# Designing a nanobody against ZapA

The target is the bacterial cell division protein ZapA.

Target sequence: MEQQSIHITIAERVYPLRIAAQDEEKIRAAAKLINEKVDLYRKKYSNRDIQDALSMALLQFVIRLLEAEKREESSQIIADLKSLDHLLEEYIENNIA

Starting nanobody, numbered sequentially along the chain: QVQLQESGGGLVQPGGSLRLSCAASGSITIIDEMGWYRQAPGKQREPVAISNIYGNTYYAEPVKGRFTISRDNAQNKVYLQMNSLKPEDTAVYYCWLLLSDTVKGSWGQGTQVTVSS

Structure prediction before any mutation:
């Protein structure tokens, strides 16, 4: 993969990065989401420093990640149950007549 | 759409100075980051100096102490003061910016800086 050197801003600081070129837009989008949450937290709680805001943003994103992982597990279980239910309905229909 | 216009490049002797300017025009919202990349012959383009909307800066190690970035936010301009120039600073210098509402930066066409005796 082609590599490139870029920079991003997270919580007001500029960070140099070396990344796969195909990831640039995704990485910049992630930085903007982090900064949006940091800004919202600091506006809501005016006496919090930026490290506290960054920690709260991180907590919020990790909770959302854990919730998303749980929904995917449940979706797979539901899909398996629907497949089983369909097989049972076919079995009943074919063997009760 | 954003257009970037660089100026101030040229030929200079080692130890000399140049000042690059870049003006942004077009559909400009809020500029989150603005600055300069460079590309030397046979090398990849790399960041040189970047300033963000908070006034924090990044400088590549080879240019620290010699280059100074500044922004004029009212006029959407960025400048690069290059002092104590060395032959290894020879490159095409590109202006770059990132708007707050985008994830793709905008590039200038580049200006040649040549440091030679």

All structures and binding outcomes here are computed predictions, not measurements.

## Trial 1

Would Tyr54Glu with Asn56Val count as affinity maturation? No, predicted affinity erodes sharply, and the starting design remains the baseline.

Both mutations lie in CDR2, where Tyr54 rests against target Thr9 and Glu12, and Asn56 hydrogen-bonds to that glutamate's backbone. The variant cannot be placed reliably, so any explanation is inference: Glu54 may be repelled by target Glu12, and valine's side chain cannot hydrogen-bond.

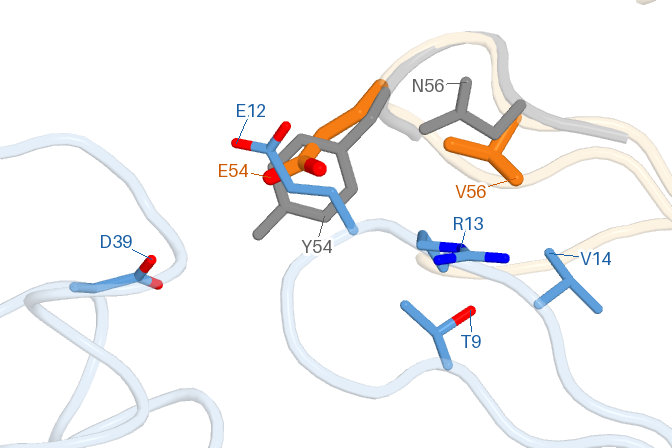
Tyr54Glu and Asn56Val overlaid on the baseline pose near target Thr9, Glu12 and Asp39, with old side chains gray, new ones orange and target residues blue. Here and below, any dashes link polar atoms that lie close in one sampled model; only those that persist from model to model count as bonds in the text.

## Trial 2

Does a variant with Glu33His and Trp96Leu bind better or worse than the baseline? Much worse, by prediction, so it is dropped.

Glu33 in CDR1 hydrogen-bonds to target strand residues His7 and Thr9, while Trp96 in CDR3 lies against target His7 and Arg28. No dependable pose emerges. Losing either the carboxylate or the broad ring could be responsible.

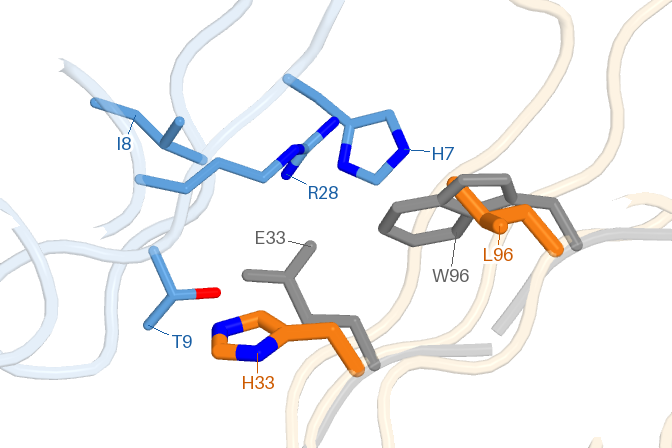
Glu33His and Trp96Leu overlaid on the baseline pose near target His7, Thr9 and Arg28.

## Trial 3

Would you expect Leu98Asn to loosen the binder's hold? No, the modelled hold tightens, and this becomes the baseline.

Leu98 in CDR3 presses against target helix residues Arg28 and Lys32, whereas asparagine only grazes Lys32. Binder Tyr37 gains contact with target Ile6 and a hydrogen bond to the target His7 backbone, and binder Ile50 reaches target Val14. Binder Glu33 loses its bond to target His7, and binder Val103 leaves target Lys32. A small polar residue beside the charged helix may let the binder settle better onto the strands.

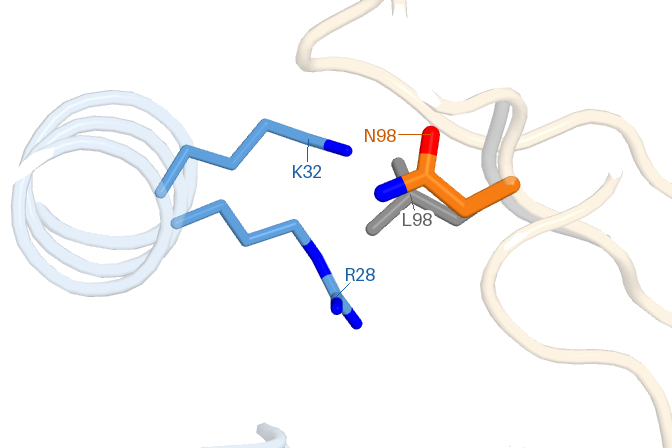
Leu98Asn beside target Arg28 and Lys32.

## Trial 4

Do Asn98Gln and Ser100Trp reduce affinity? Yes, predicted affinity falls steeply, and neither is kept.

Both original CDR3 residues merely brush target Lys32. Both replacements are larger and might crowd the helix, but the variant's placement is too uncertain to tell.

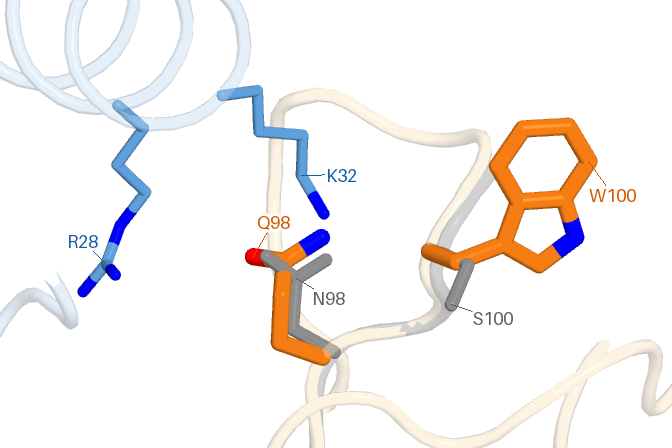
Asn98Gln and Ser100Trp overlaid on the baseline pose near target Arg28 and Lys32.

## Trial 5

Would Ile50Leu, Asn52Tyr and Ser100Ala mature affinity? No, computed affinity erodes badly, and the baseline stands.

In CDR2, Ile50 sits against target His7 and Val14. Asn52 also touches target Val14, and hydrogen-bonds to target Thr9 and the Glu12 backbone. Ser100 makes little contact. The variant has no trustworthy pose. Tyrosine seems too bulky to reproduce the asparagine's bonds, though the other mutations may contribute.

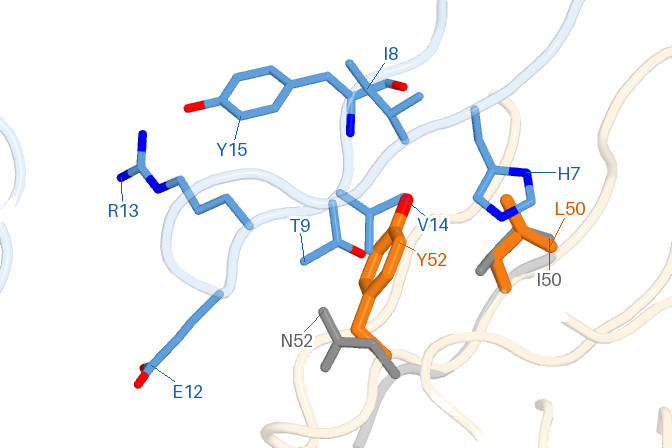
Asn52Tyr and Ile50Leu overlaid on the baseline pose near target His7, Thr9, Glu12 and Val14.

## Trial 6

Is a variant with Asn52Tyr and Ser100Tyr worth ordering? No, predicted binding drops heavily, so it is set aside.

Again the binder cannot be positioned reliably. The recurrence of Tyr52 adds to the suspicion that Asn52's bonds matter, but a large ring at binder position 100, near target Lys32, could also interfere.

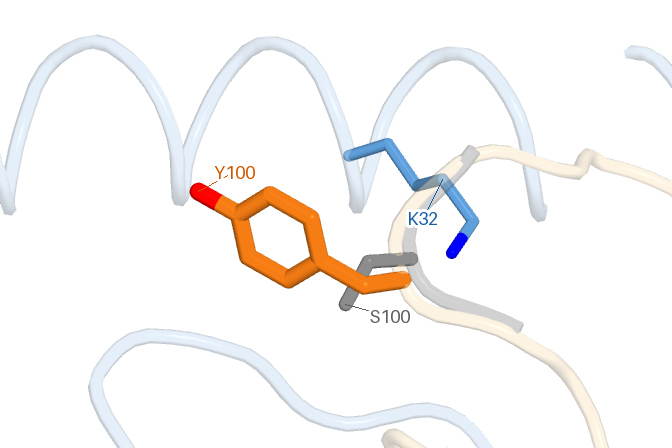
Ser100Tyr overlaid on the baseline pose near target Lys32.

## Trial 7

Should Ile30Arg, Glu33Asp and Thr102Glu loosen the hold? No, they are predicted to tighten it, and all three enter the baseline.

In CDR1, neither residue at position 30 consistently meets the target. Glu33 bonds only to target Thr9, while the shorter Asp33 bonds to both Thr9 and His7 and lies against the histidine. CDR3 position 102 keeps its backbone bond to target Lys32, and binder Tyr54 loses a bond to target Asp39. Asp33 is a plausible source of the gain, but is not tested alone.

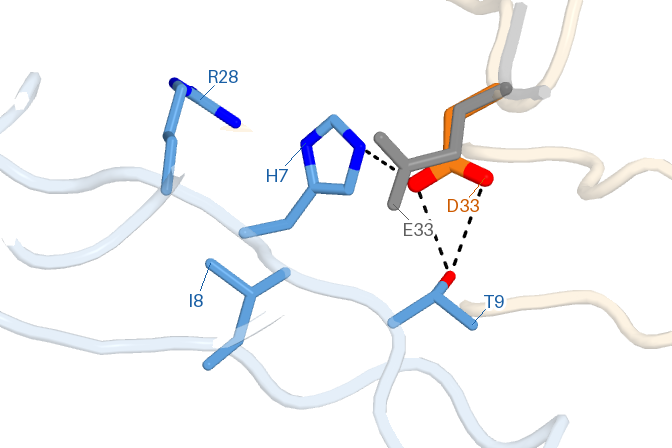
Glu33Asp beside target His7 and Thr9.

## Trial 8

Do Asn52Phe, Val103Met and Lys104Arg lower affinity? Yes, modelled affinity decreases greatly, and the baseline is unchanged.

Phenylalanine removes Asn52's hydrogen-bonding group. In CDR3, Val103 nestles against target helix residues Glu25, Arg28 and Ala29, and Lys104 touches target Glu25. Every replacement adds bulk, but without a credible pose the cause stays open.

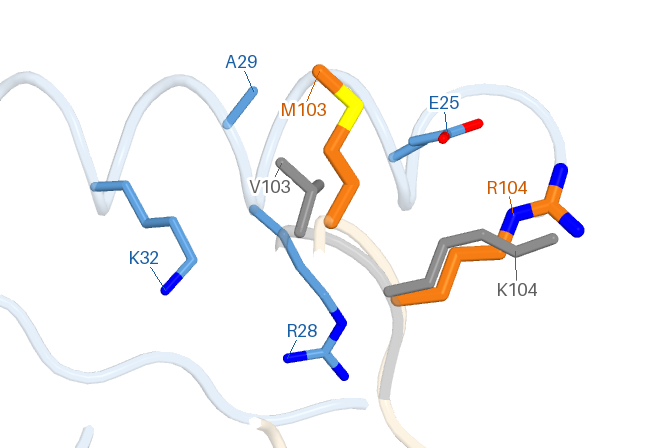
Val103Met and Lys104Arg overlaid on the baseline pose near target Glu25, Arg28 and Ala29.

## Trial 9

Would Asp33Glu with Glu102Ser be an affinity-maturing change? No, predicted affinity erodes severely, so both are discarded.

Glu33 bonds to target Thr9 but gives up target His7, and binder Val103 loses contact with target Arg28. Ser102 retains the backbone bond to target Lys32. This supports a preference for the shorter acid at 33, although losing Glu102's negative charge near that lysine may also count.

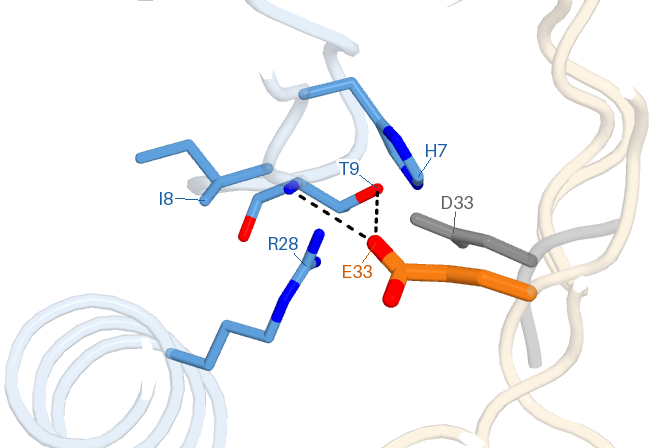
Asp33Glu beside target His7 and Thr9.

## Trial 10

Does Tyr54Arg bind better or worse than the baseline? Far worse in the prediction, and tyrosine stays.

Arginine forms salt bridges with target Glu12 and Asp39, but approaches the positive target Arg42 and abandons the ring's contact with target Thr9. Binder Asn52 loses its bond to target Thr9 and its contact with target Val14, and binder Asp33 no longer rests against target His7. The salt bridges apparently cannot repay the repulsion and the poorer fit along the strands.

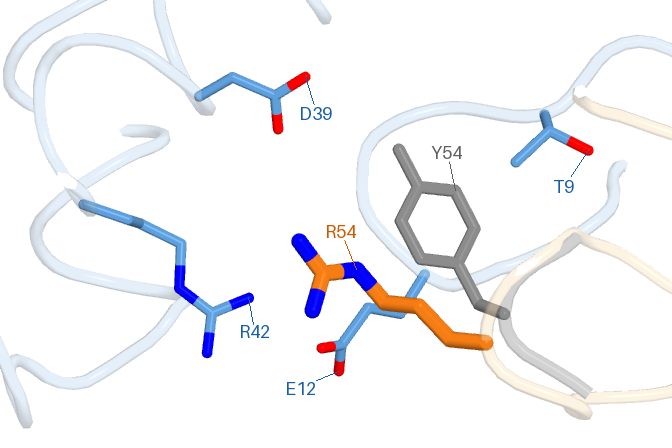
Tyr54Arg among target Thr9, Glu12, Asp39 and Arg42.

## Trial 11

Would you expect Asp33Ser, Tyr54Arg and Leu99Asp to weaken the hold? Yes, the computed hold loosens drastically, and none is retained.

No reliable pose is found. Arg54 is already unfavorable alone, and serine removes the carboxylate that bridges target His7 and Thr9. Leu99 in CDR3 bonds to target Lys32 through its backbone, and its replacement cannot be judged separately.

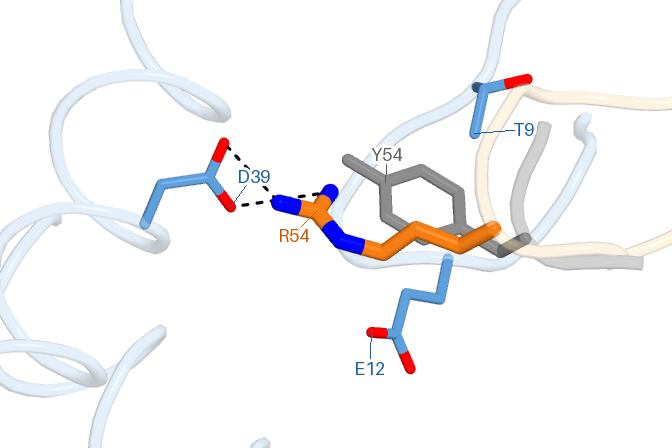
Tyr54Arg near target Thr9, Glu12 and Asp39.

## Trial 12

Do Ile53Ser and Lys104Asn reduce affinity? No, predicted affinity increases, and the pair joins the baseline.

CDR2 position 53 has no lasting target contact before or after. Lys104 lies against target Glu25, which Asn104 only skims. The contacts do not explain the gain, and neither mutation can claim it alone.

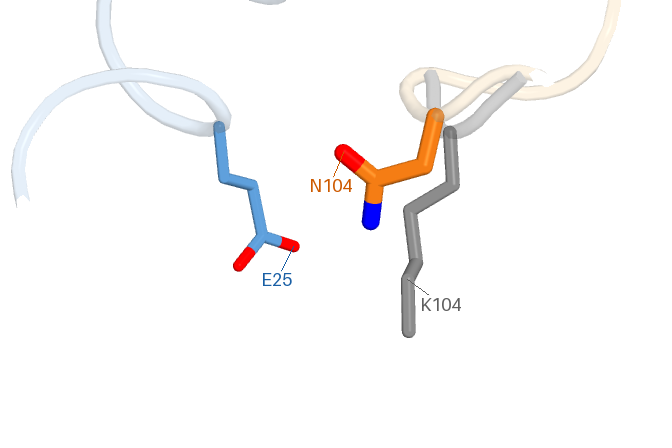
Lys104Asn beside target Glu25.

## Trial 13

Would Asp32Ser and Val103Leu mature affinity? No, modelled affinity erodes substantially, and the baseline holds.

Serine removes the salt bridge from CDR1 Asp32 to target Lys32. Leu103 touches the same helix residues as valine. Elsewhere, binder Asn52 and Tyr54 lose their respective bond and contact with target Thr9, and binder Asp33 stops resting against target His7. The salt bridge may anchor the pose, or the larger leucine may shift it.

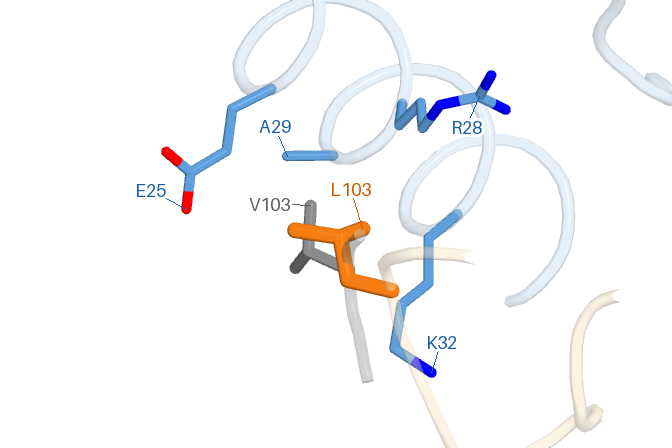
Val103Leu against target Glu25, Arg28 and Ala29.

## Trial 14

Is a variant with Asn52Thr, Asn98His and Leu99Arg a better order than the baseline? No, predicted binding drops, and it is passed over.

Thr52 lacks asparagine's hydrogen bonds and only grazes target Thr9 and Val14. His98 and Arg99 drift from target Lys32, perhaps because arginine is repelled, and binder Asp32 loses its salt bridge. Binder Pro47 gains contact with target Ile6, but binder Asp33 and Tyr54 sit less snugly on target His7 and Thr9, respectively.

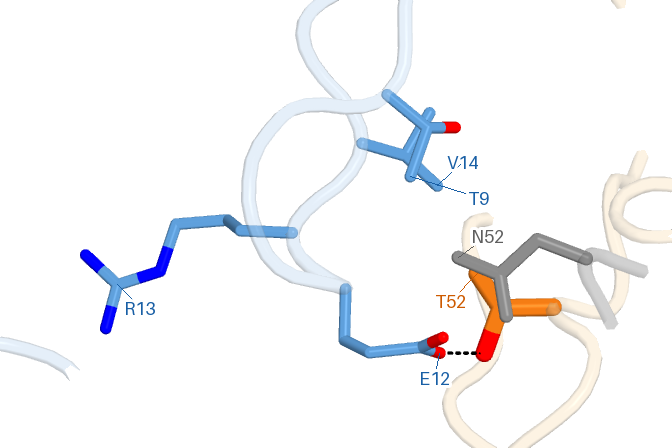
Asn52Thr near target Thr9, Glu12 and Val14.

## Trial 15

Should Asp33His, Tyr54Leu and Val103Thr loosen the hold? Yes, it is predicted to loosen greatly, so all are rejected.

The variant has no convincing placement. Histidine replaces the acid serving target His7 and Thr9. Leucine lacks Tyr54's ring and its hydroxyl, which in this baseline bonds to target Asp39. Threonine puts a polar group into Val103's helix contact. Any of these could matter.

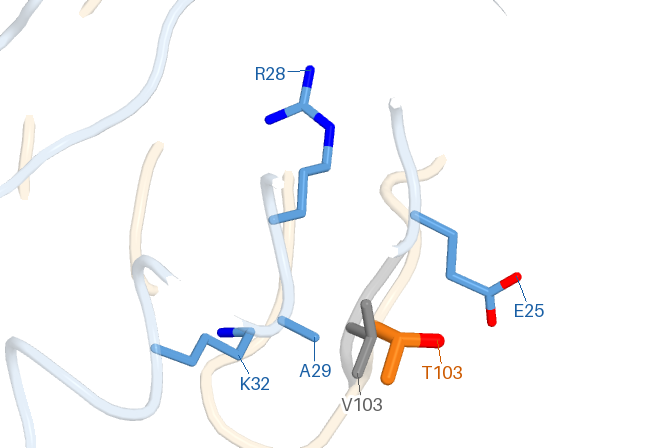
Val103Thr overlaid on the baseline pose near target Glu25, Arg28 and Ala29.

## Trial 16

Do Asn56Gly and Asn104Gly lower affinity? Yes, computed affinity decreases, and both asparagines stay.

Gly56 loses the hydrogen bond to the target Glu12 backbone. Position 104 trades a faint contact with target Glu25 for one with target Arg28. The missing bond is a likely cost, and glycines may also make the loops floppier.

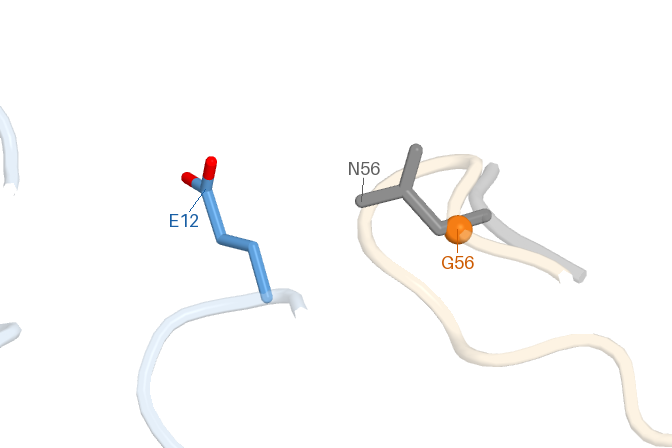
Asn56Gly beside target Glu12.

## Trial 17

Would Trp96Leu count as affinity maturation? No, predicted affinity erodes sharply, and tryptophan is kept.

Trp96 spans target His7 on the strand and Arg28 on the helix, while leucine reaches only His7. Binder Asp33 also stops lying against target His7, and binder Val103 leaves target Glu25. The broad ring seems to support both surfaces, so its loss may also explain much of trial 2.

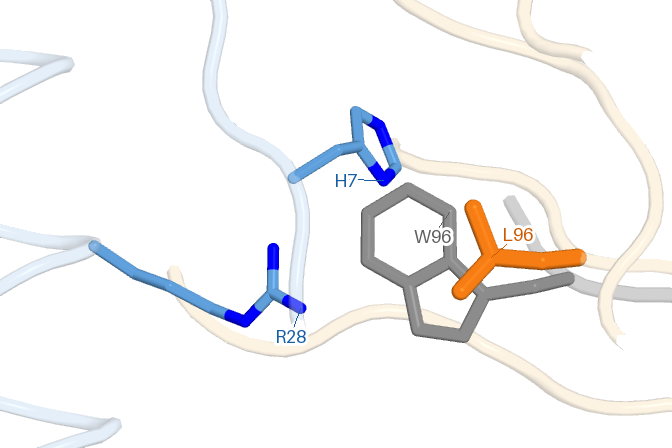
Trp96Leu near target His7 and Arg28.

## The final design and what ZapA wants

The best design comes from trial 12 and carries Ile30Arg, Glu33Asp, Ile53Ser, Leu98Asn, Thr102Glu and Lys104Asn. It is predicted to bind far better than the start, with moderate confidence in the modelled interface.

Final sequence: QVQLQESGGGLVQPGGSLRLSCAASGSITRIDDMGWYRQAPGKQREPVAISNSYGNTYYAEPVKGRFTISRDNAQNKVYLQMNSLKPEDTAVYYCWLNLSDEVNGSWGQGTQVTVSS

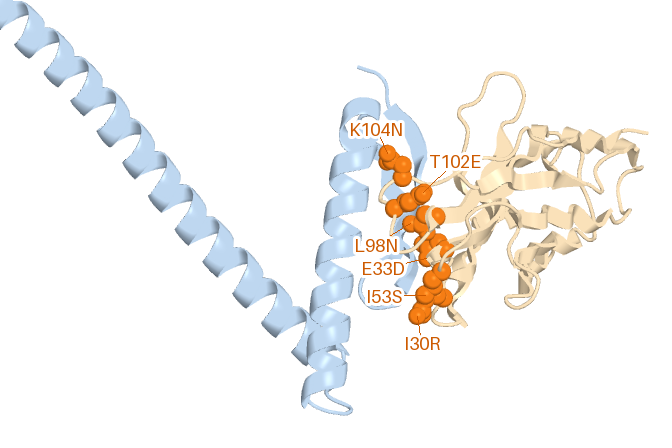
The final complex, with the target pale blue, the binder pale orange and side chains that differ from the start as orange spheres.

Along the target's strands and the Glu12 loop, the predictions favor compact hydrogen-bonding residues on the binder: Asp33 for target His7 and Thr9, Asn52 for target Thr9 and Glu12, and Asn56 for the target Glu12 backbone. They favor binder Tyr54 against target Thr9 and Glu12. Binder Ile50, Tyr58 and framework residues Tyr37, Gln44 and Pro47 complete this surface, though none is tested alone.

Toward the helix, they favor the binder's large Trp96 ring between target His7 and Arg28, a small polar Asn98, and a compact hydrophobic Val103 against target Glu25, Arg28 and Ala29. Target Lys32 is met by binder Asp32 and by the backbone of binder residues 99 and 102.

The clearest things to avoid in the binder are arginine at 54 and leucine at 96, each predicted to be costly alone. Combined mutations also suggest avoiding aromatic rings at 52 or 100, anything but aspartate at 33, and loss of the acid at 32.